Client: The target is a thiol-disulfide isomerase or thioredoxin from Ferrimonas, possibly just one domain of it: MKLRPLLLSLTLAACSLPIHSLASNLPKVYPTGDPIEKPMIMTKFVEFSNARKPPELIFDDRQGKPVSMNQYQGKVTLINIWASWCGPCIKELPAMRQLEQDYAHKNLKVVPVSIDELSPDEVYNVLANYQLDDIDSLFDKEHSMNGVMPVNVVPATYVLDSNGNLVGFVRGYLDWEDKDVAPYLDQLIDKYTHLNPITP

The starting nanobody, numbered sequentially along its chain, is: QVQLVESGGGLVQAGGSLRLSCAASGYTSSIGKMGWYRQAPGKERELVAGIILLVDVTYYADSVKGRFTISRDNAKNTVYLQMNSLKPEDTAVYYCAAISLVGSITRYWGQGTQVTVSS

Folding the sequences together gives this model.
């Protein structure tokens, strides 16, 4: 065979690969309908057109005890991926702490999850330097998040509906204390808090 | 992009000392941590020591605690590994590593420097 037919085949295969990155391989559960209108601060947030079923997400607490995200079903969950060596992550954490406090009696759970290779005690030593060691962070020692999307950007925040389905994410720093964030979060909670389990 | 250049390896008698240096160049403002790994023949690369640059928090493998000290010169984007009370089992190629946040999370490696501890 001449080299020209092979080059054409490789070109077609290469063009298809970028379209299937991230969470596109997760099973669809339901179409999410009309997207929530985004304020300017939420421009980087991606709301999925179909909710996707992730594998079970299990992180460790500070003592190494496994914690499944399934226990937060009934609430919309923000999984905030961070690392102790990540300056923009540290900058986000005070706002994440404030969101958890503000939404303590609402249908939102905020879950900081460190991807550090360090022990939890070493990570908390870093947090103490910022007076953030009161934050209750989980740890992704088993790389559970790789079953959802590869963690190649920090910070990143993933949104689960009340049944644990992935419905959106943002990659990179976001000013979660911006005045337009809370109204957008309230709409996410309203849209994605389901009274009954949803199956395809 | 980040480049890492190690120096300071060599041959030393057991009980002796060496000081390794790793100079970082390129887009160094986005480096979050730097450290040292080592690889003996036939073994996997293992952590030796590291430093989180924002807060100067250091960490060490259990096998080197009390004998090795990591430090840095922030003005020169350089980290050092002071290795004291060297043992034959410390013999390995020592690699500098850095994690950078330029775009995505990227780990960079130096070319390595040989440390040989004779008994």
């Amino acid at each position: 065979m001449k080299l020209r037919p092979l080059l054409l085949s490789l070109t077609l295969a290469a063009c298809s690969l970028p379209i299937h990155s991230l969470a596109s391989n997760l099973p669809k559960v339901y179409p999410t309908g009309d997207p929530i209108e985004k304020p300017m601060i939420m421009t980087k947030f991606v709301e999925f057109s179909n909710a996707r079923k992730p594998p079970e997400l299990i992180f460790d607490d500070r003592q190494g005890k496994p914690v499944s995200m399934n226990q937060y079903q009934g609430k919309v969950t923000l999984i905030n991926i961070w690392a102790s060596w990540c300056g923009p992550c540290i900058k986000e954490l005070p706002a994440m702490r404030q969101l958890e406090q503000d939404y303590a009696h609402k249908n939102l759970k905020v879950v900081p999850v460190s991807i550090d290779e360090l022990s939890p005690d070493e990570v908390y030593n870093v947090l103490a330097n910022y007076q953030l060691d009161d934050i209750d962070s989980l740890f992704d020692k088993e790389h559970s998040m790789n079953g959802v999307m590869p963690v190649n950007v920090v910070p990143a925040t993933y949104v689960l509906d009340s049944n644990g389905n992935l419905v959106g994410f943002v990659r990179g720093y976001l000013d979660w204390e911006d005045k337009d964030v809370a109204p957008y979060l309230d709409q996410l909670i309203d849209k994605y808090t389901h009274l009954n389990p949803i199956t395809p | 992009q980040v480049q890492l250049v190690e120096s300071g390896g060599g041959l030393v008698q057991a009980g002796g000392s060496l000081r390794l240096s790793c100079a970082a160049s390129g887009y160094t403002s986005s480096i979050g941590k730097m450290g040292w790994y080592r690889q003996a023949p036939g073994k996997e690369r293992e952590l030796v020591a590291g430093i989180i640059l924002l807060v100067d928090v250091t960490y060490y493998a259990d096998s080197v605690k009390g004998r090795f000290t990591i430090s840095r010169d922030n003005a020169k984007n350089t980290v050092y590994l002071q290795m004291n009370s060297l043992k034959p089992e410390d013999t390995a190629v020592y690699y500098c590593a850095a994690i950078s946040l330029v775009g995505s999370i990227t780990r960079y490696w130096g070319q390595g420097t040989q440390v040989t501890v004779s008994s």

Where do they meet?

Consultant: The site includes target loop residues W85, C86, E117, L118 and N152 to V154, plus helical V126, N129 and Y130. Binder CDR2 reaches the helix, while all the CDRs touch W85. The structures are models, so every effect on binding is a prediction.

Client: What do the binder mutations G32→V and I105→D do?

Consultant: The variant scores far below the starting design, with no reliable pose. I105 in CDR3 originally rests against target W85, N152 and V154. Burying a charge there is probably costly, though valine in CDR1 may contribute.

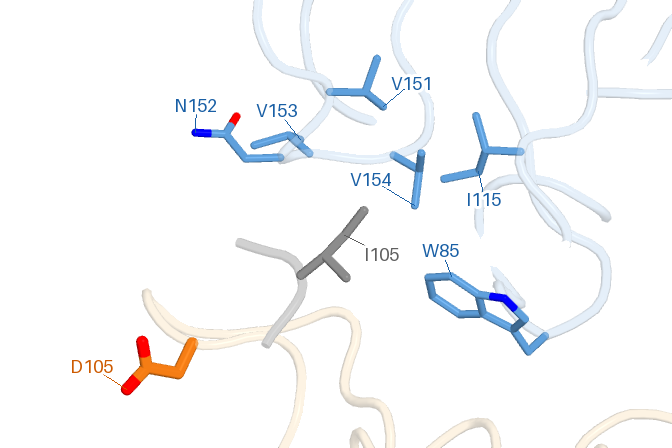
I105→D overlaid on the earlier pose near target W85, N152 and V154, with the old side chain gray, the new one orange and target residues blue. These views use one predicted model apiece and draw its polar contacts as dashes; the text counts only contacts that most of the models share.

Client: And K33→L with R107→Y?

Consultant: The ranking is essentially unchanged. Leucine in CDR1 touches target W85 as lysine does, while tyrosine in CDR3 gives up the salt bridge to target E117. That bridge appears dispensable here.

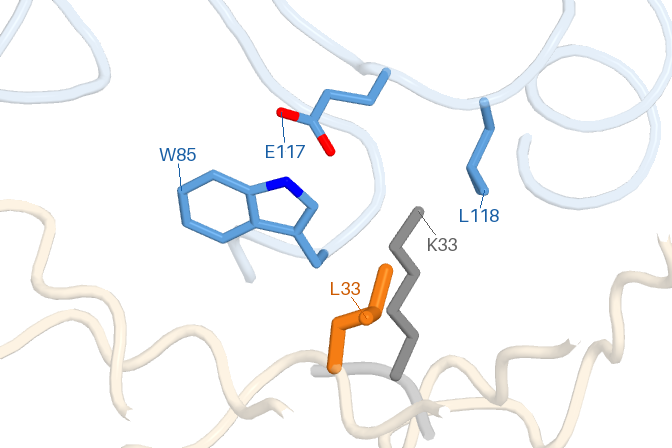
K33→L beside target W85, E117 and L118.

Client: What about K33→L alone?

Consultant: It also scores level with the start, which remains our template. Contact with target W85 persists, suggesting that lysine's charge is unnecessary.

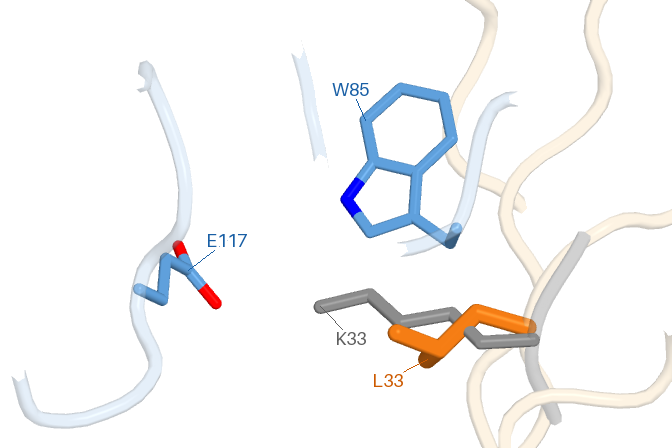
K33→L with target W85 and E117.

Client: How does L101→V with I105→M fare?

Consultant: It ranks worse. In CDR3, valine keeps leucine's contacts with target W85 and C86. Methionine retains the backbone hydrogen bond to target N152 and additionally reaches I115 and V151, although binder S104 loses N152. Wider contact need not mean better fit, but the cause is unclear.

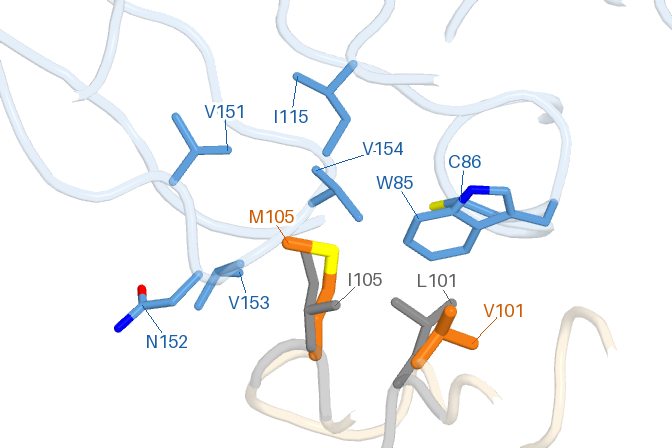
L101→V and I105→M among target W85, C86, I115 and N152.

Client: And K33→Q with L54→M?

Consultant: The modelled interface improves, and this variant becomes the template. Glutamine adds a hydrogen bond to target W85. In CDR2, L54 only grazes the target, whereas flexible methionine settles against W85 and G87. Either mutation could account for the gain.

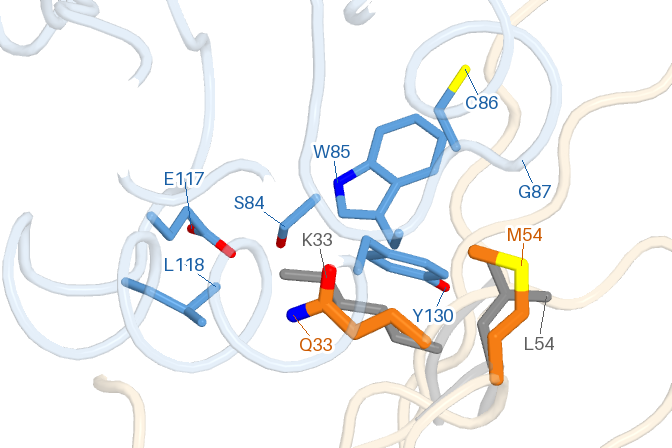
K33→Q and L54→M near target W85, G87 and Y130.

Client: What happens with V57→I and I105→G?

Consultant: They are predicted to destabilize the complex severely, leaving no dependable pose. In the template, V57 of CDR2 touches target N125 and V126. Glycine removes the side chain lying between target W85 and V154, a plausible cause, though not an isolated one.

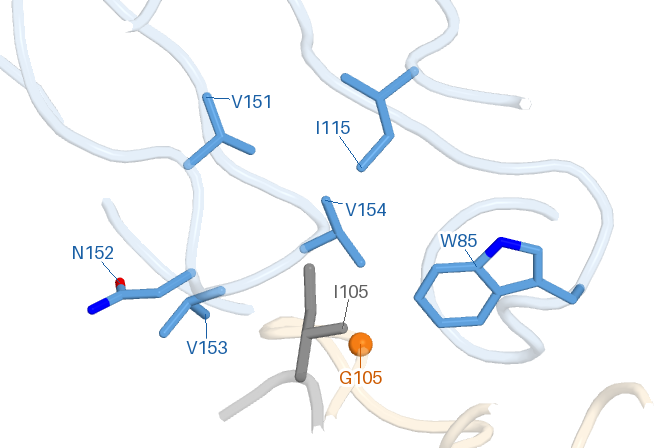
I105→G overlaid on the template pose by target W85 and N152 to V154.

Client: How about V55→I?

Consultant: It ranks far worse, and its placement is uncertain. V55 in CDR2 sits against target V126, N129 and Y130. Isoleucine adds just one carbon, so the fit against this helix may be very tight.

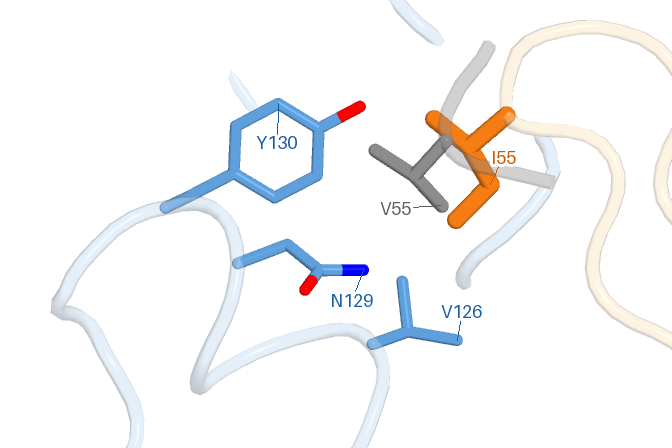
V55→I facing target V126, N129 and Y130.

Client: And Q33→P with M54→L?

Consultant: The variant scores far below the template and has no convincing pose. The original residues both contact target W85. Since the starting design accommodates L54, I suspect proline, which restricts the backbone and cannot donate glutamine's hydrogen bond.

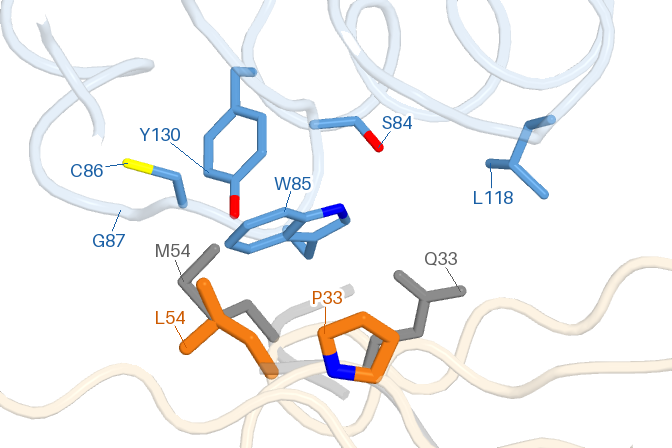
Q33→P and M54→L around target W85, G87 and Y130.

Client: What about G32→T with Y59→R?

Consultant: These are expected to reduce affinity sharply, and no clear pose emerges. G32 just brushes target W85, while Y59 in CDR2 lies on L118 and E122. Threonine may strain CDR1, or arginine may cover the hydrophobic L118 poorly.

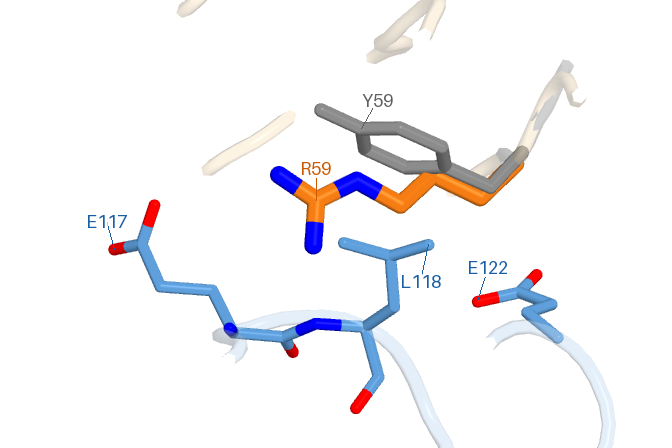
Y59→R overlaid on the template pose near target E117, L118 and E122.

Client: How does M54→Y with I105→M compare?

Consultant: The modelled interface deteriorates greatly, with no trustworthy pose. M105 retains a pose in the earlier variant, despite ranking worse, so a rigid tyrosine crowding target W85 and G87 may be the added problem.

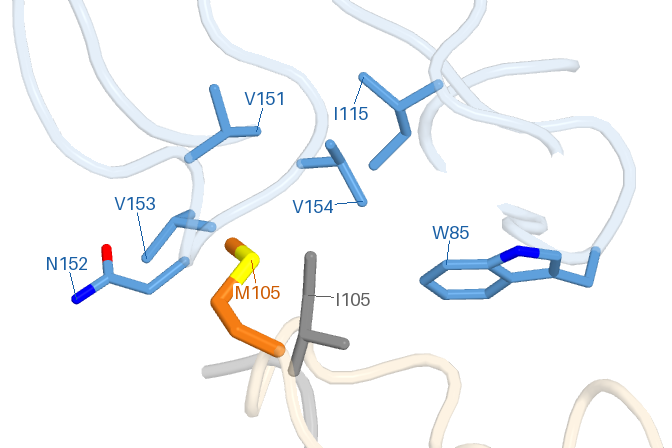
I105→M overlaid on the template pose by target W85, I115 and V154.

Client: And G32→A with V55→D?

Consultant: This ranks far worse. Alanine gains contact with target W85, but aspartate only skims V126, N129 and Y130, and binder I52 loses L118 and V126. A charge probably suits that largely hydrophobic patch poorly. Still, every variant replacing G32 scores much lower, so alanine may share responsibility.

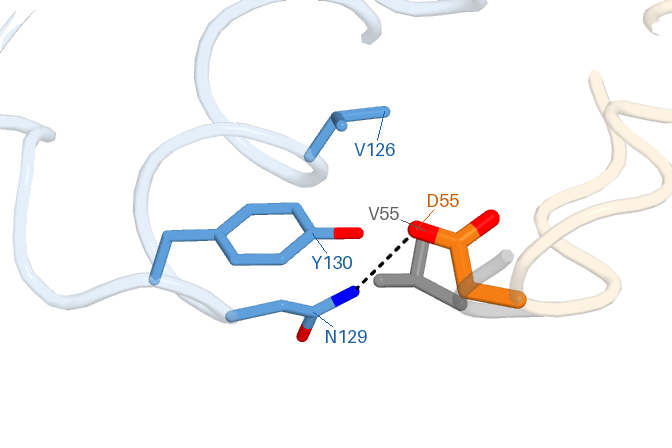
V55→D beside target V126, N129 and Y130.

Client: What do Y59→I and L101→I do?

Consultant: They are predicted to destabilize the complex. I59 still touches target L118 and E122, but I101 trades P88 and V154 for W85. Binder Q33 loses its hydrogen bond, and I52 and V55 lose target V126. Branching near the backbone might shift the loops.

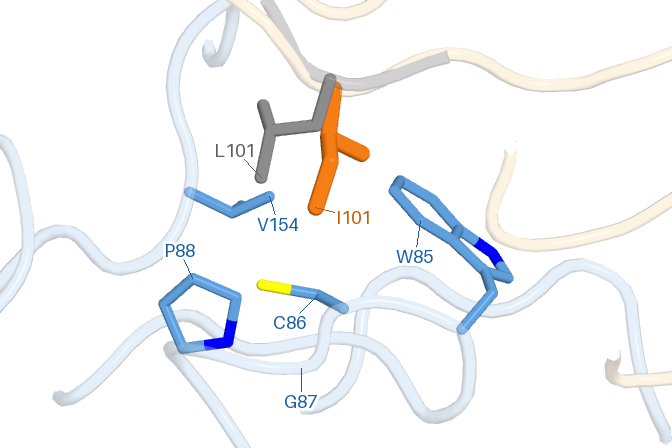
L101→I near target W85, C86, P88 and V154.

Client: What about V102→A?

Consultant: Predicted affinity stays about the same. Neither side chain at this CDR3 position makes lasting contact with the target, which probably explains the tolerance.

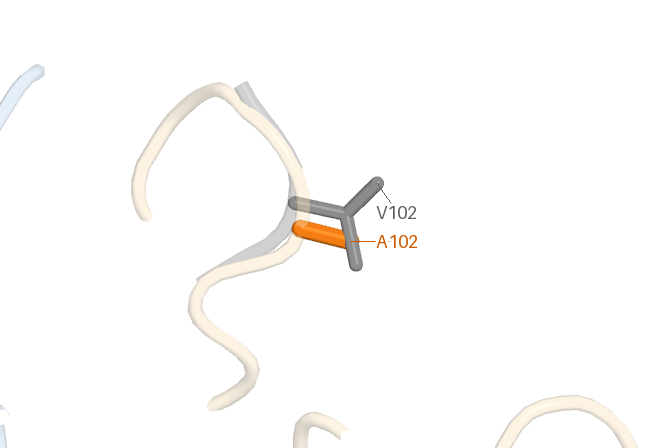
V102→A, with no target residue close enough to draw.

Client: And I52→T?

Consultant: It scores far below the template, without a credible pose. I52 in CDR2 spans target W85, L118 and V126. The smaller, polar threonine likely leaves that hydrophobic cluster underfilled.

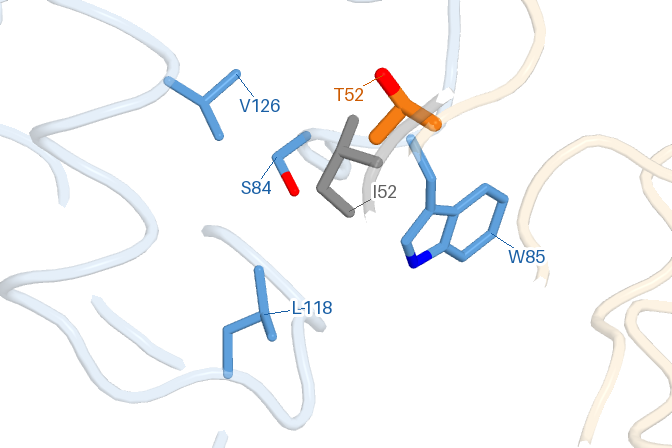
I52→T among target S84, W85, L118 and V126.

Client: How does V57→Y with T106→S fare?

Consultant: The pair is expected to enhance affinity and is carried forward. Tyrosine keeps valine's contacts with target N125 and V126 and adds a hydrogen bond to N125. Binder M54 gains target Y130, although Q33 loses its hydrogen bond. Position 106 in CDR3 has no steady contact either way, making tyrosine the likelier, but unproven, contributor.

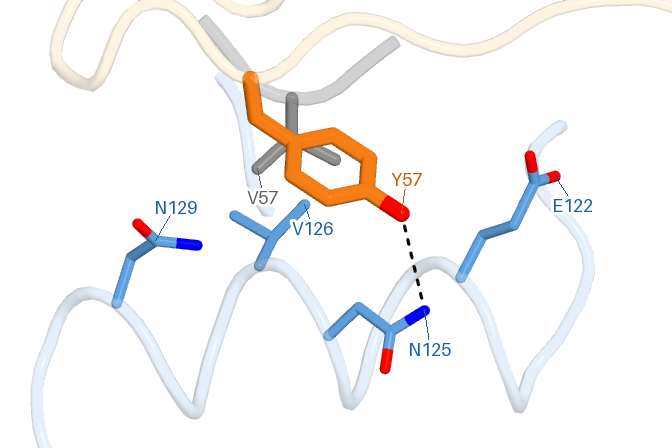
V57→Y alongside target E122, N125, V126 and N129.

Client: And S100→A?

Consultant: It ranks better and becomes the template. Serine in CDR3 has no stable target contact, and alanine only grazes target W85. The contacts hardly explain the gain; alanine may favor a suitable loop shape.

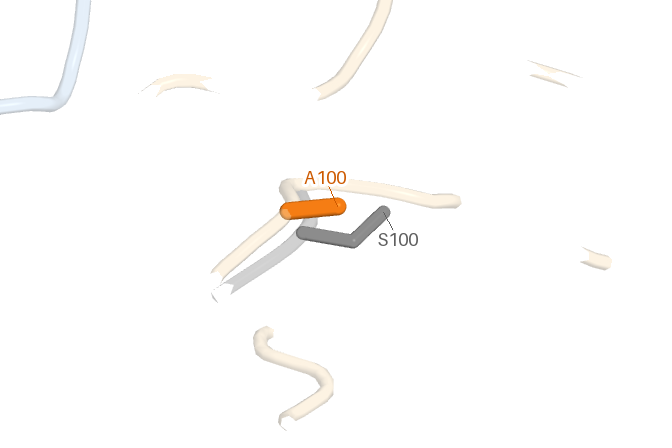
S100→A, with no target residue near enough to draw.

Client: What about Q33→A with V102→L?

Consultant: The variant scores about level, so the template stays. Alanine still touches target W85, and position 102 remains off the interface. Glutamine does not appear essential here.

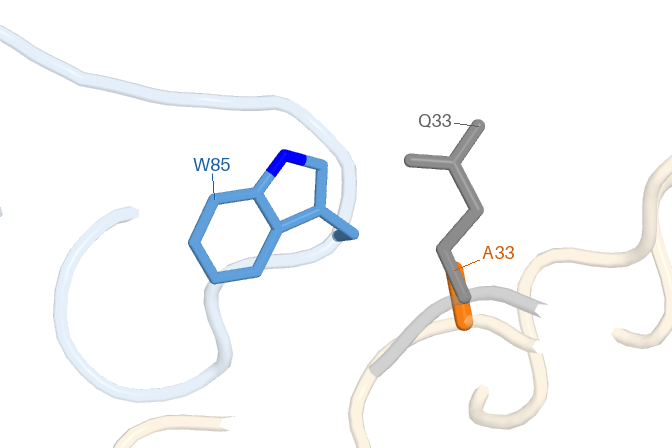
Q33→A beside target W85.

Client: Which design comes out best?

Consultant: The one carrying K33→Q, L54→M, V57→Y, S100→A and T106→S. It scores far above the start, with a confidently predicted interface: QVQLVESGGGLVQAGGSLRLSCAASGYTSSIGQMGWYRQAPGKERELVAGIILMVDYTYYADSVKGRFTISRDNAKNTVYLQMNSLKPEDTAVYYCAAIALVGSISRYWGQGTQVTVSS

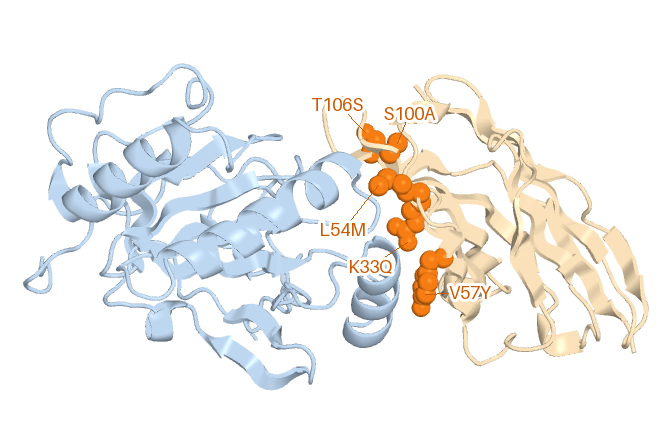
The final complex, with the target pale blue, the binder pale orange and side chains differing from the start as orange spheres.

Client: What does this target want from a binder?

Consultant: The predictions favor hydrophobic packing around target W85, supplied by binder I52, I99 and I105, with I105 also making a backbone hydrogen bond to target N152. Against the helix, they favor compact V55 at target N129 and Y130, and Y57 hydrogen bonding to N125. Binder M54 suits target G87 and Y130, Y59 covers L118, and L101 meets P88. Alanine is preferred to serine at binder position 100, while positions 33 and 102 tolerate several side chains and the R107 salt bridge seems optional.

The clearest mutations to avoid are I52→T and V55→I. Evidence from paired mutations also argues against replacing G32, L101 or I105, and against proline at 33, tyrosine at 54, aspartate at 55 and arginine at 59.